The target is the chitin-binding type-3 domain-containing protein.

Target sequence, possibly a single domain: MAAIADATDQELEQYRQAIVAEQARRDTLVTAEAKATELNTSYLAAAGVEPGQEWKQPTSAVDAYPKDWTVEHGNKTWVSLVAANVWEPSVSGWREVVAEGSTPEWVQPTGAHDAYQTGDKVMFEGDEYVSLIDANTWSPSAYPQGWELVA

Starting minibinder: QKLSEAIIQAILLALIILFQITGDEDLVEELIPLLEDGDPESAREAVEIAIEEFEELLEEAEGNERFERVYRFVREELERAEEEIDELERQ

Backbone model:
């Protein structure tokens, strides 16, 4: 049995240290994303760029868009799903904002960065679903256990 | 202390986009400490690693112009950061 019950105190401490190291790596990524967001937000504010303005292709690392920023593009409103967003809306990294009280259609994610998260709502084949998991790249029909039918 | 804000931002941009696309935690583990050290040698190592990763992404994205544009954009930012690091190291 490769069981914890037989582990020595040293082995248990090694497991604990491995868990702490993994948590530290994840905290460091969050810190990096927060730093990028701070820098991009400061630049956009200094440049007079406000949420809801027309999307412009970023020209450098400094004028990328922060997470949750909104832009207009192709006569639609988009919200950034990511920090340091250099993607064009409709390609990746953005989600269309729909009218209040509406639920957007499910769209096939293009990668981890535009996967649905727990609590996200989609319309699929006429029904409304809410995601039960993070990193959800499946449609409600392809993975029903990852979605809950709302209406 | 020695790194300009532009170098830091280029490395941060590359790191964030690489993780968005690949989900590769090992790469994040490799690059973040180099950014935290803040010295030109560590920054150069981070830039070189990131450039290699984006070159691989460009090969994989062949024919997908909208993805290629983003990957080339990031690589160009990294190359610019590399030039600035060269200037810092000449001090």
């Amino acid at each position: 049995m490769a069981a914890i019950a037989d582990a020595t105190d040293q082995e248990l401490e090694q497991y604990r240290q491995a868990i702490v190291a993994e948590q530290a790596r994840r905290d460091t990524l969050v810190t990096a994303e927060a730093k990028a967001t701070e820098l991009n937000t400061s630049y956009l504010a200094a440049a007079g760029v406000e949420p809801g303005q027309e999307w412009k292709q970023p020209t450098s690392a400094v004028d990328a868009y922060p997470k949750d920023w909104t832009v207009e593009h192709g006569n639609k409103t988009w919200v950034s799903l990511v920090a340091a967003n250099v993607w064009e809306p409709s390609v990746s990294g953005w989600r269309e904002v729909v009218a209040e009280g509406s639920t957007p259609e499910w769209v096939q994610p293009t990668g981890a960065h535009d996967a649905y998260q727990t609590g996200d709502k989609v319309m699929f084949e006429g029904d409304e679903y809410v995601s039960l998991i993070d990193a959800n790249t499946w449609s409600p029909s392809a993975y029903p256990q990852g979605w809950e039918l709302v209406a | 202390q020695k790194l300009s804000e532009a170098i830091i931002q280029a490395i941060l941009l590359a790191l964030i986009i690489l993780f968005q696309i690949t989900g590769d935690e090992d790469l994040v583990e490799e690059l973040i400490p180099l950014l935290e050290d803040g010295d030109p040698e560590s920054a150069r190592e981070a830039v070189e690693i990131a450039i290699e990763e984006f070159e691989e992404l460009l090969e994989e994205a062949e024919g997908n112009e909208r993805f290629e544009r983003v990957y080339r954009f990031v690589r160009e930012e990294l190359e610019r950061a590399e030039e600035e690091i060269d200037e810092l190291e000449r001090q």

All structures and changes in binding described here are computed, not measured.

## Variant 1: Glu29Asp

In the starting design, our first incumbent, helix 2 residue Glu29 packs against target Arg25 and forms a salt bridge with it. Would you expect Glu29Asp to strengthen, weaken or preserve binding?

Prediction: Preserves it, by this estimate. Aspartate keeps the salt bridge without the packing, suggesting that the extra methylene adds little. The incumbent stays.

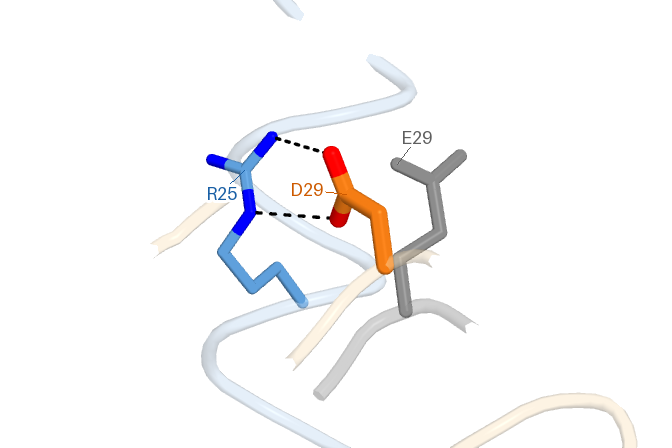
Glu29Asp beside target Arg25, with the old side chain gray, the new one orange and target residues blue. In every panel, a dashed line is a polar contact in that particular model; some don't hold up in repeat predictions, and the text doesn't count them.

## Variant 2: Arg66Lys/Glu77Lys

On binder helix 4, Arg66 pairs with target Glu88 and packs on Val91, while Glu77 touches target Ser60 and hydrogen-bonds to the Ala61 backbone. Does Arg66Lys/Glu77Lys leave predicted binding unchanged?

Prediction: No, binding goes up, and this variant becomes the incumbent. Lys66 keeps the salt bridge and packs on both Glu88 and Val91, while Lys77 hydrogen-bonds to the target's Thr59 backbone. Added positive charge may suit this acidic target, but neither change can be credited alone.

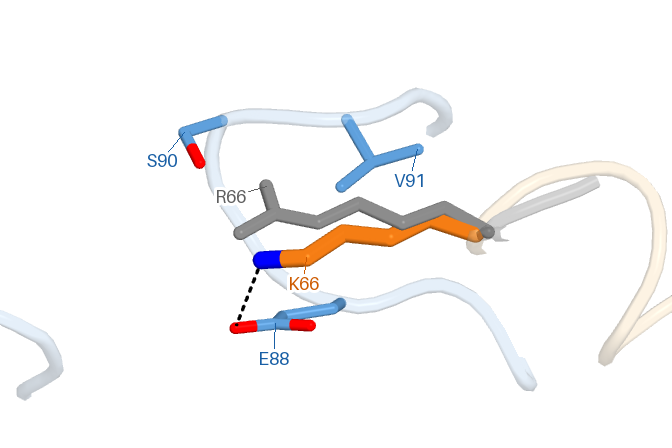
Arg66Lys with target Glu88, Ser90 and Val91.

## Variant 3: Leu15Glu

Leu15, on binder helix 1, has no steady contact with the target. Good or bad for predicted binding: Leu15Glu?

Prediction: Neither good nor bad. Glutamate only grazes target Ala32, so the position probably lies too far out for its charge to matter. The incumbent stays.

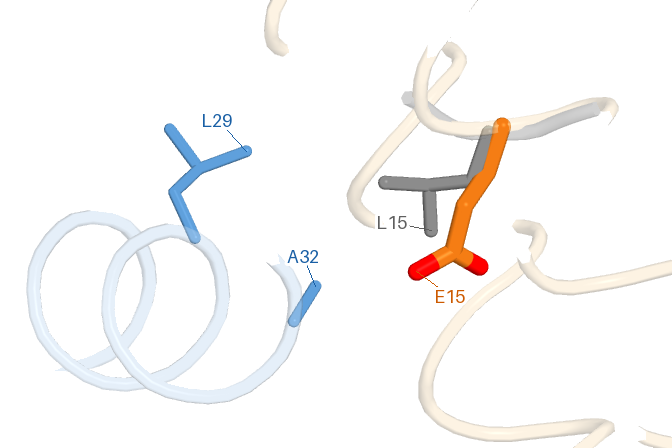
Leu15Glu near target Leu29 and Ala32.

## Variant 4: Gln20Ile/Arg69Lys

Gln20, on binder helix 1, packs on target Val82 and His113 and hydrogen-bonds to Trp87 and the Ala83 backbone, while its own backbone bonds to Ala112 and His113. Binder Arg69, on helix 4, brushes target Glu88. Does Gln20Ile/Arg69Lys strengthen or weaken the modelled complex?

Prediction: Weakens it greatly, and the variant is dropped. Ile20 keeps the packing but none of the hydrogen bonds, Lys69 skims target Gln57, and binder Phe67 loses target Ser92. A branched, nonpolar side chain probably suits the polar groups around position 20 poorly, though Lys69 may share the blame.

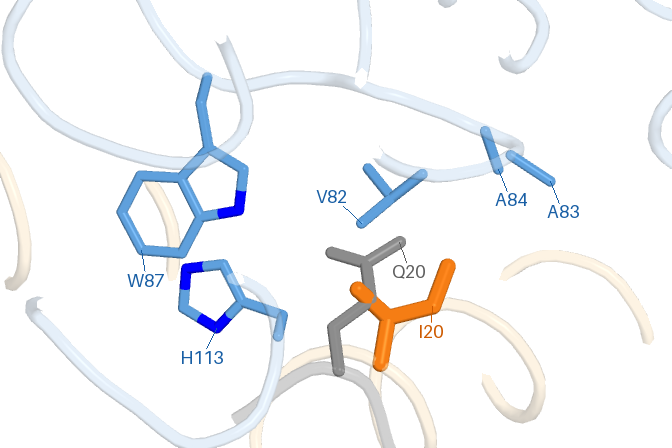
Gln20Ile among target Val82, Ala83, Ala84, Trp87 and His113.

## Variant 5: Ile32Glu/Val70Ala

Binder Ile32, on helix 2, rests on target Thr28, and binder Val70, on helix 4, rests on target Trp87. Is Ile32Glu/Val70Ala predicted to make a better or a worse binder?

Prediction: A much worse binder, so the incumbent stays. Glu32 packs against target Asp27 and Thr28, Ala70 still touches Trp87, and binder Phe67 loses target Ser92. Placing an acid beside an acid could be costly, as could covering less of the tryptophan ring, and this pair cannot separate the two.

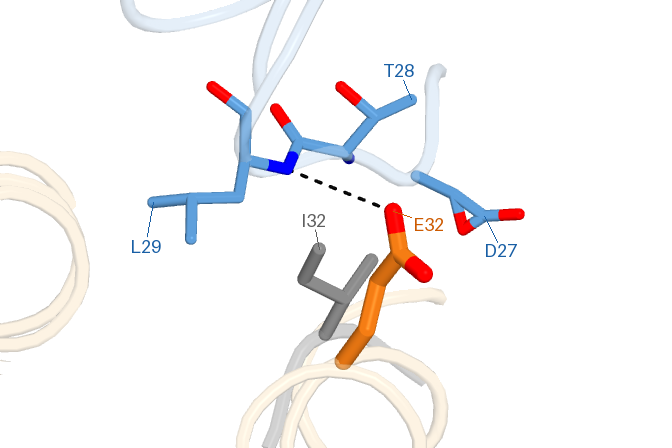
Ile32Glu with target Asp27, Thr28 and Leu29, the old binder overlaid on the new pose.

## Variant 6: Ile16Trp/Phe73His

Ile16, on binder helix 1, packs on target Ala84. Phe73, on helix 4, lies against the target loop at Thr59 and Ser60. Is Ile16Trp/Phe73His a gain or a loss for modelled binding?

Prediction: Seemingly a large loss, and it is discarded. Trp16 touches target Ala32, Glu33 and Ala83, hydrogen-bonding to the Ala83 backbone. His73 bonds to the Thr59 and Ser60 backbone, and binder Arg69 and Lys77 also gain contacts. These additions do not explain the loss. Tryptophan may be too bulky, or histidine too polar for its site.

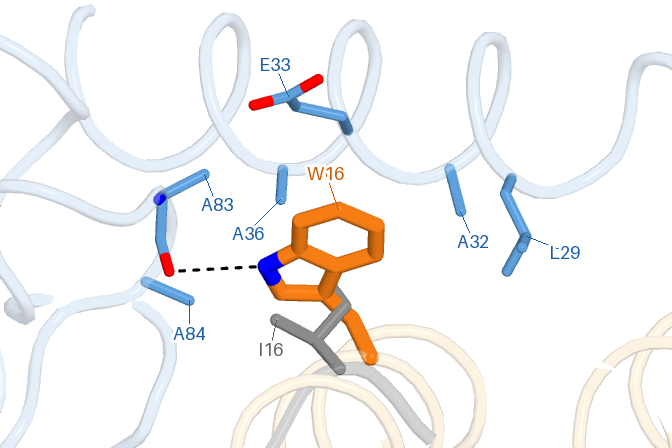
Ile16Trp amid target Leu29, Ala32, Glu33, Ala36, Ala83 and Ala84.

## Variant 7: Lys66Tyr

Binder Lys66 packs on target Glu88 and Val91 and forms a salt bridge with Glu88. Would you expect Lys66Tyr to strengthen, weaken or preserve binding?

Prediction: Preserves it, by this estimate. Tyrosine keeps the packing, reaches target Trp87 and hydrogen-bonds to the Glu88 backbone. That may offset losing both the salt bridge and binder Tyr71's contact with Trp87. The incumbent keeps lysine.

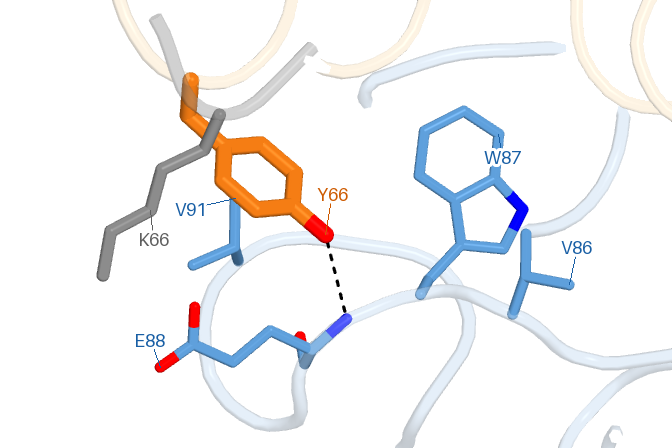
Lys66Tyr with target Val86, Trp87, Glu88 and Val91.

## Variant 8: Glu25Trp/Glu29Asp

On binder helix 2, Glu25 sits near the like charge of target Glu22, and Glu29 pairs with target Arg25. Does Glu25Trp/Glu29Asp leave predicted binding unchanged?

Prediction: Yes, essentially unchanged. Trp25 packs on target Leu29, while Asp29 gives up the salt bridge and only brushes target Arg26. The effects may cancel, or both may be small. Neither change is kept.

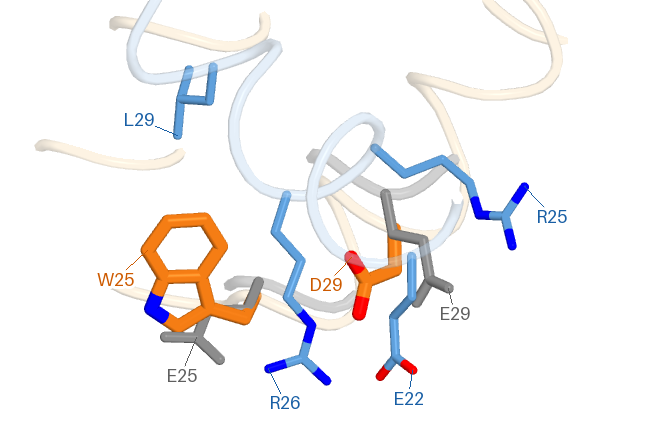
Glu25Trp/Glu29Asp with target Glu22, Arg25, Arg26 and Leu29.

## Variant 9: Glu36Asn

Binder Glu36, on helix 2, makes only glancing contact with target Thr28. Good or bad for predicted binding: Glu36Asn?

Prediction: Neither. Asparagine finds no steady partner, and the glutamate apparently contributes little that could be lost. The incumbent stays.

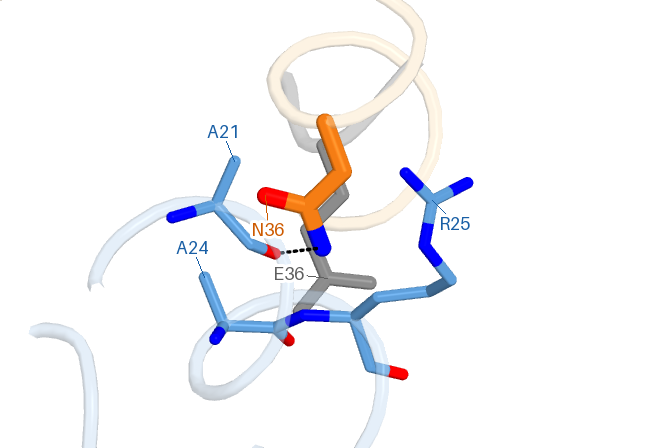
Glu36Asn with target Ala21, Ala24 and Arg25, the old binder overlaid on the new pose.

## Variant 10: Glu29Asp

In the incumbent carrying Lys66 and Lys77, Glu29 still packs and pairs with target Arg25. Does Glu29Asp strengthen or weaken this modelled complex?

Prediction: It does neither. Asp29 keeps both the packing and the salt bridge, though it lies near the like charge of target Glu22. Either acid seems adequate, and glutamate stays.

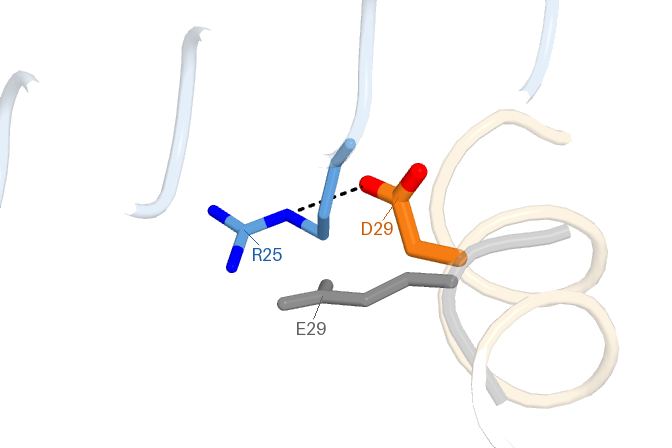
Glu29Asp beside target Arg25.

## Variant 11: Thr22Ile

Thr22, on binder helix 1, lightly touches target Ala112. Is Thr22Ile predicted to make a better or a worse binder?

Prediction: A worse binder, and the change is rejected. Isoleucine has no steady target contact, but losing so faint a touch hardly explains the result. The threonine hydroxyl might help shape the end of the binder's helix.

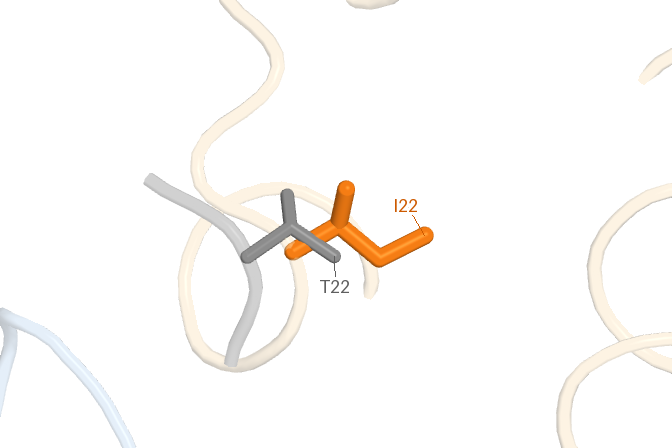
Thr22Ile, with no target residue close enough to be drawn.

## Variant 12: Leu13Ile

Leu13, on binder helix 1, packs on target Ala61. Is Leu13Ile a gain or a loss for modelled binding?

Prediction: Seemingly a wash. Isoleucine touches target Ala36, Ala61 and Ala84, and an equally large nonpolar side chain probably fills this alanine-lined spot about as well. Leucine stays.

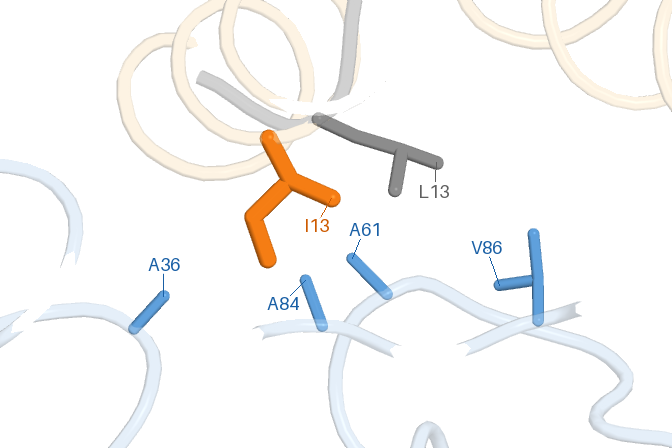
Leu13Ile with target Ala36, Ala61, Ala84 and Val86.

## Variant 13: Ile32Leu

Binder Ile32 packs on target Thr28. Would you expect Ile32Leu to strengthen, weaken or preserve binding?

Prediction: Preserves it, by this estimate, and the incumbent stays. Leucine has no steady target contact, while binder Arg69 gains a salt bridge with target Glu88. The Thr28 contact looks dispensable, which suggests that variant 5 suffered from the introduced acid or from Val70Ala.

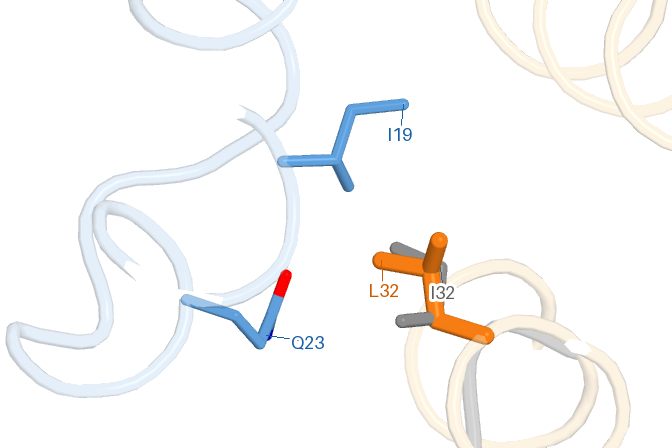
Ile32Leu with target Ile19 and Gln23, the old binder overlaid on the new pose.

## Variant 14: Gln20Asn

Binder Gln20 packs on target Val82 and His113, with hydrogen bonds to Ala83, Trp87, Ala112 and His113. Does Gln20Asn leave predicted binding unchanged?

Prediction: No, binding goes up, making this the incumbent. Asn20 keeps the Val82 packing and the backbone bonds to His113 but drops the other hydrogen bonds, so the contacts alone do not explain the gain. A shorter amide may fit more comfortably while retaining the polarity that isoleucine lacks.

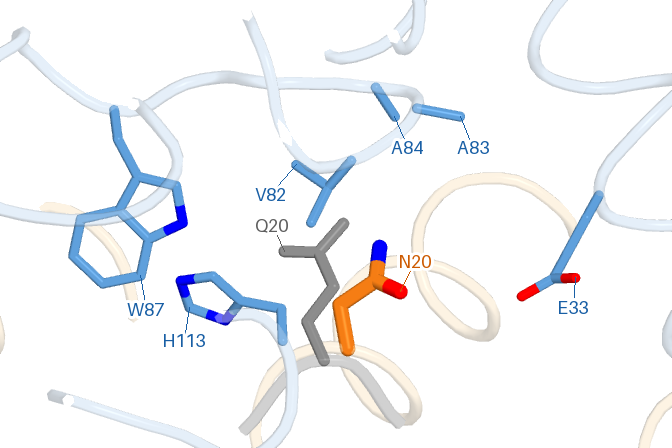
Gln20Asn among target Glu33, Val82, Ala83, Ala84, Trp87 and His113.

## Variant 15: Ile16Val/Phe73Met

Binder Ile16 now packs on target Ala32, Glu33 and Ala36, and binder Phe73 on target Thr59, Ser60 and Val86. Good or bad for predicted binding: Ile16Val/Phe73Met?

Prediction: Neither, so the pair is not kept. Val16 loses only Glu33, and Met73 retains the phenylalanine's partners. Binder Ile17 also reaches target Ala61, and Asn20 bonds to the Ala83 backbone. Unlike the pair in variant 6, these replacements stay nonpolar without adding bulk, which may be why they are tolerated.

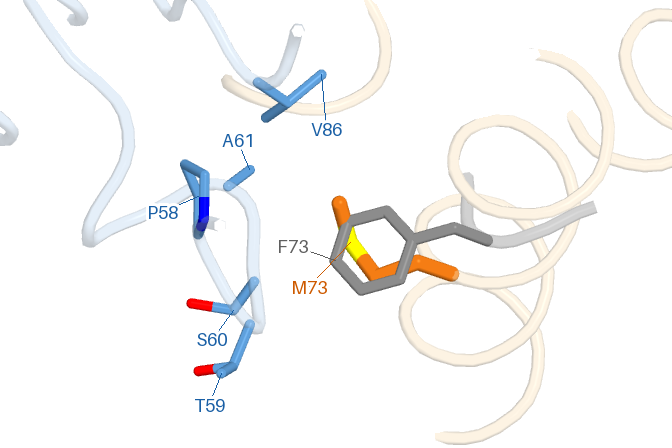
Phe73Met with target Pro58, Thr59, Ser60, Ala61 and Val86.

## Variant 16: Tyr71Asp/Lys77Phe

On binder helix 4, Tyr71 packs on target Trp87, while Lys77 now just skims target Thr59 and Ser60. Does Tyr71Asp/Lys77Phe strengthen or weaken the modelled complex?

Prediction: Weakens it, and the incumbent stays. Asp71 makes no steady contact, and Phe77 packs on target Ala61. Binder residues 16, 17 and 20 gain contacts, but backbone-to-backbone bonds with target Ala112 and His113 disappear, as does binder Phe67's contact with Ser92. Putting an acid near the tryptophan is a plausible cause, though losing the lysine may matter too.

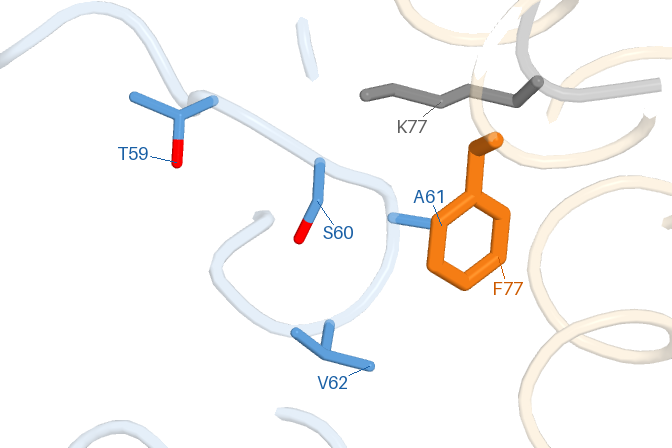
Lys77Phe with target Thr59, Ser60, Ala61 and Val62.

## Variant 17: Leu13Val

In this incumbent, Leu13 nestles among target Ala36, Leu39, Ala61 and Val62. Is Leu13Val predicted to make a better or a worse binder?

Prediction: A worse binder, so leucine stays. Valine reaches only Ala61, although binder Asn20 gains a bond to the target's Ala83 backbone. Since isoleucine is tolerated here, the likely problem is smaller size rather than branching.

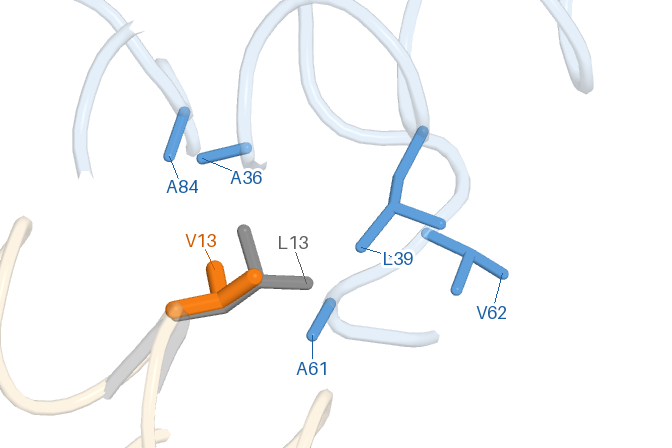
Leu13Val with target Ala36, Leu39, Ala61, Val62 and Ala84.

## Variant 18: Glu25Ile

Binder Glu25 now packs on target Leu29. Is Glu25Ile a gain or a loss for modelled binding?

Prediction: Seemingly neither. Isoleucine also packs on Leu29, while binder Ile32 loses its contact with that residue. Extra hydrophobicity appears to offer little here, and the incumbent stays.

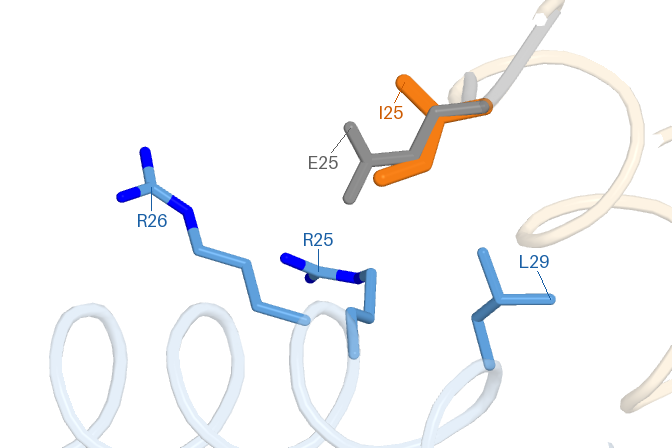
Glu25Ile with target Arg25, Arg26 and Leu29.

## What the target wants

The best design is variant 14, which carries Gln20Asn/Arg66Lys/Glu77Lys. It is predicted to bind far better than the starting design, with a confidently modelled interface.

Final sequence: QKLSEAIIQAILLALIILFNITGDEDLVEELIPLLEDGDPESAREAVEIAIEEFEELLEEAEGNEKFERVYRFVREKLERAEEEIDELERQ

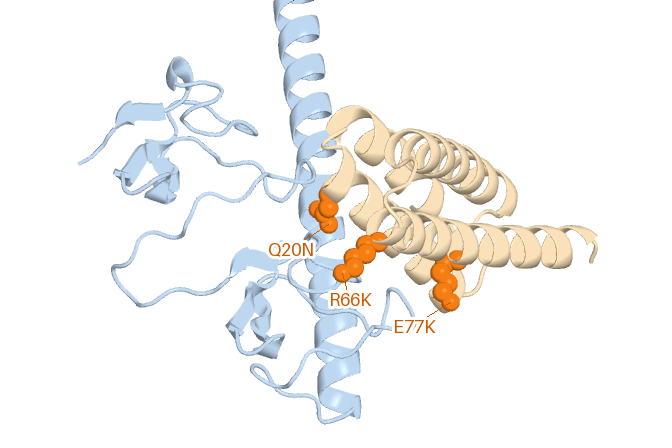
The final complex, with the target pale blue, the binder pale orange and side chains that differ from the start as orange spheres.

On binder helix 1, the predictions favor leucine or isoleucine at 13, filling the space by target Ala36 and Ala61, and a modest aliphatic residue at 16, against Ala32 and Ala36. They favor a short amide at 20, beside target Val82 and His113, and threonine over isoleucine at 22.

On helix 4, the favored design surrounds target Trp87 with Phe67, Val70 and Tyr71, joined by Ile21 from helix 1, although none of these is changed alone. Position 73 suits phenylalanine or methionine against the target's Thr59 loop. The lysines at 66 and 77 are favored as a pair, and tyrosine can also serve at 66. Binder positions 15, 25, 29 and 36 look permissive, and 32 accepts leucine.

The predictions argue against shrinking Leu13 to valine or replacing Thr22 with isoleucine. On the weaker evidence of paired changes, they also caution against isoleucine at 20, great bulk at 16, histidine at 73, an acid at 32 and stripping nonpolar cover from target Trp87. Throughout, a suitable size and polarity appear to count for more than added contacts.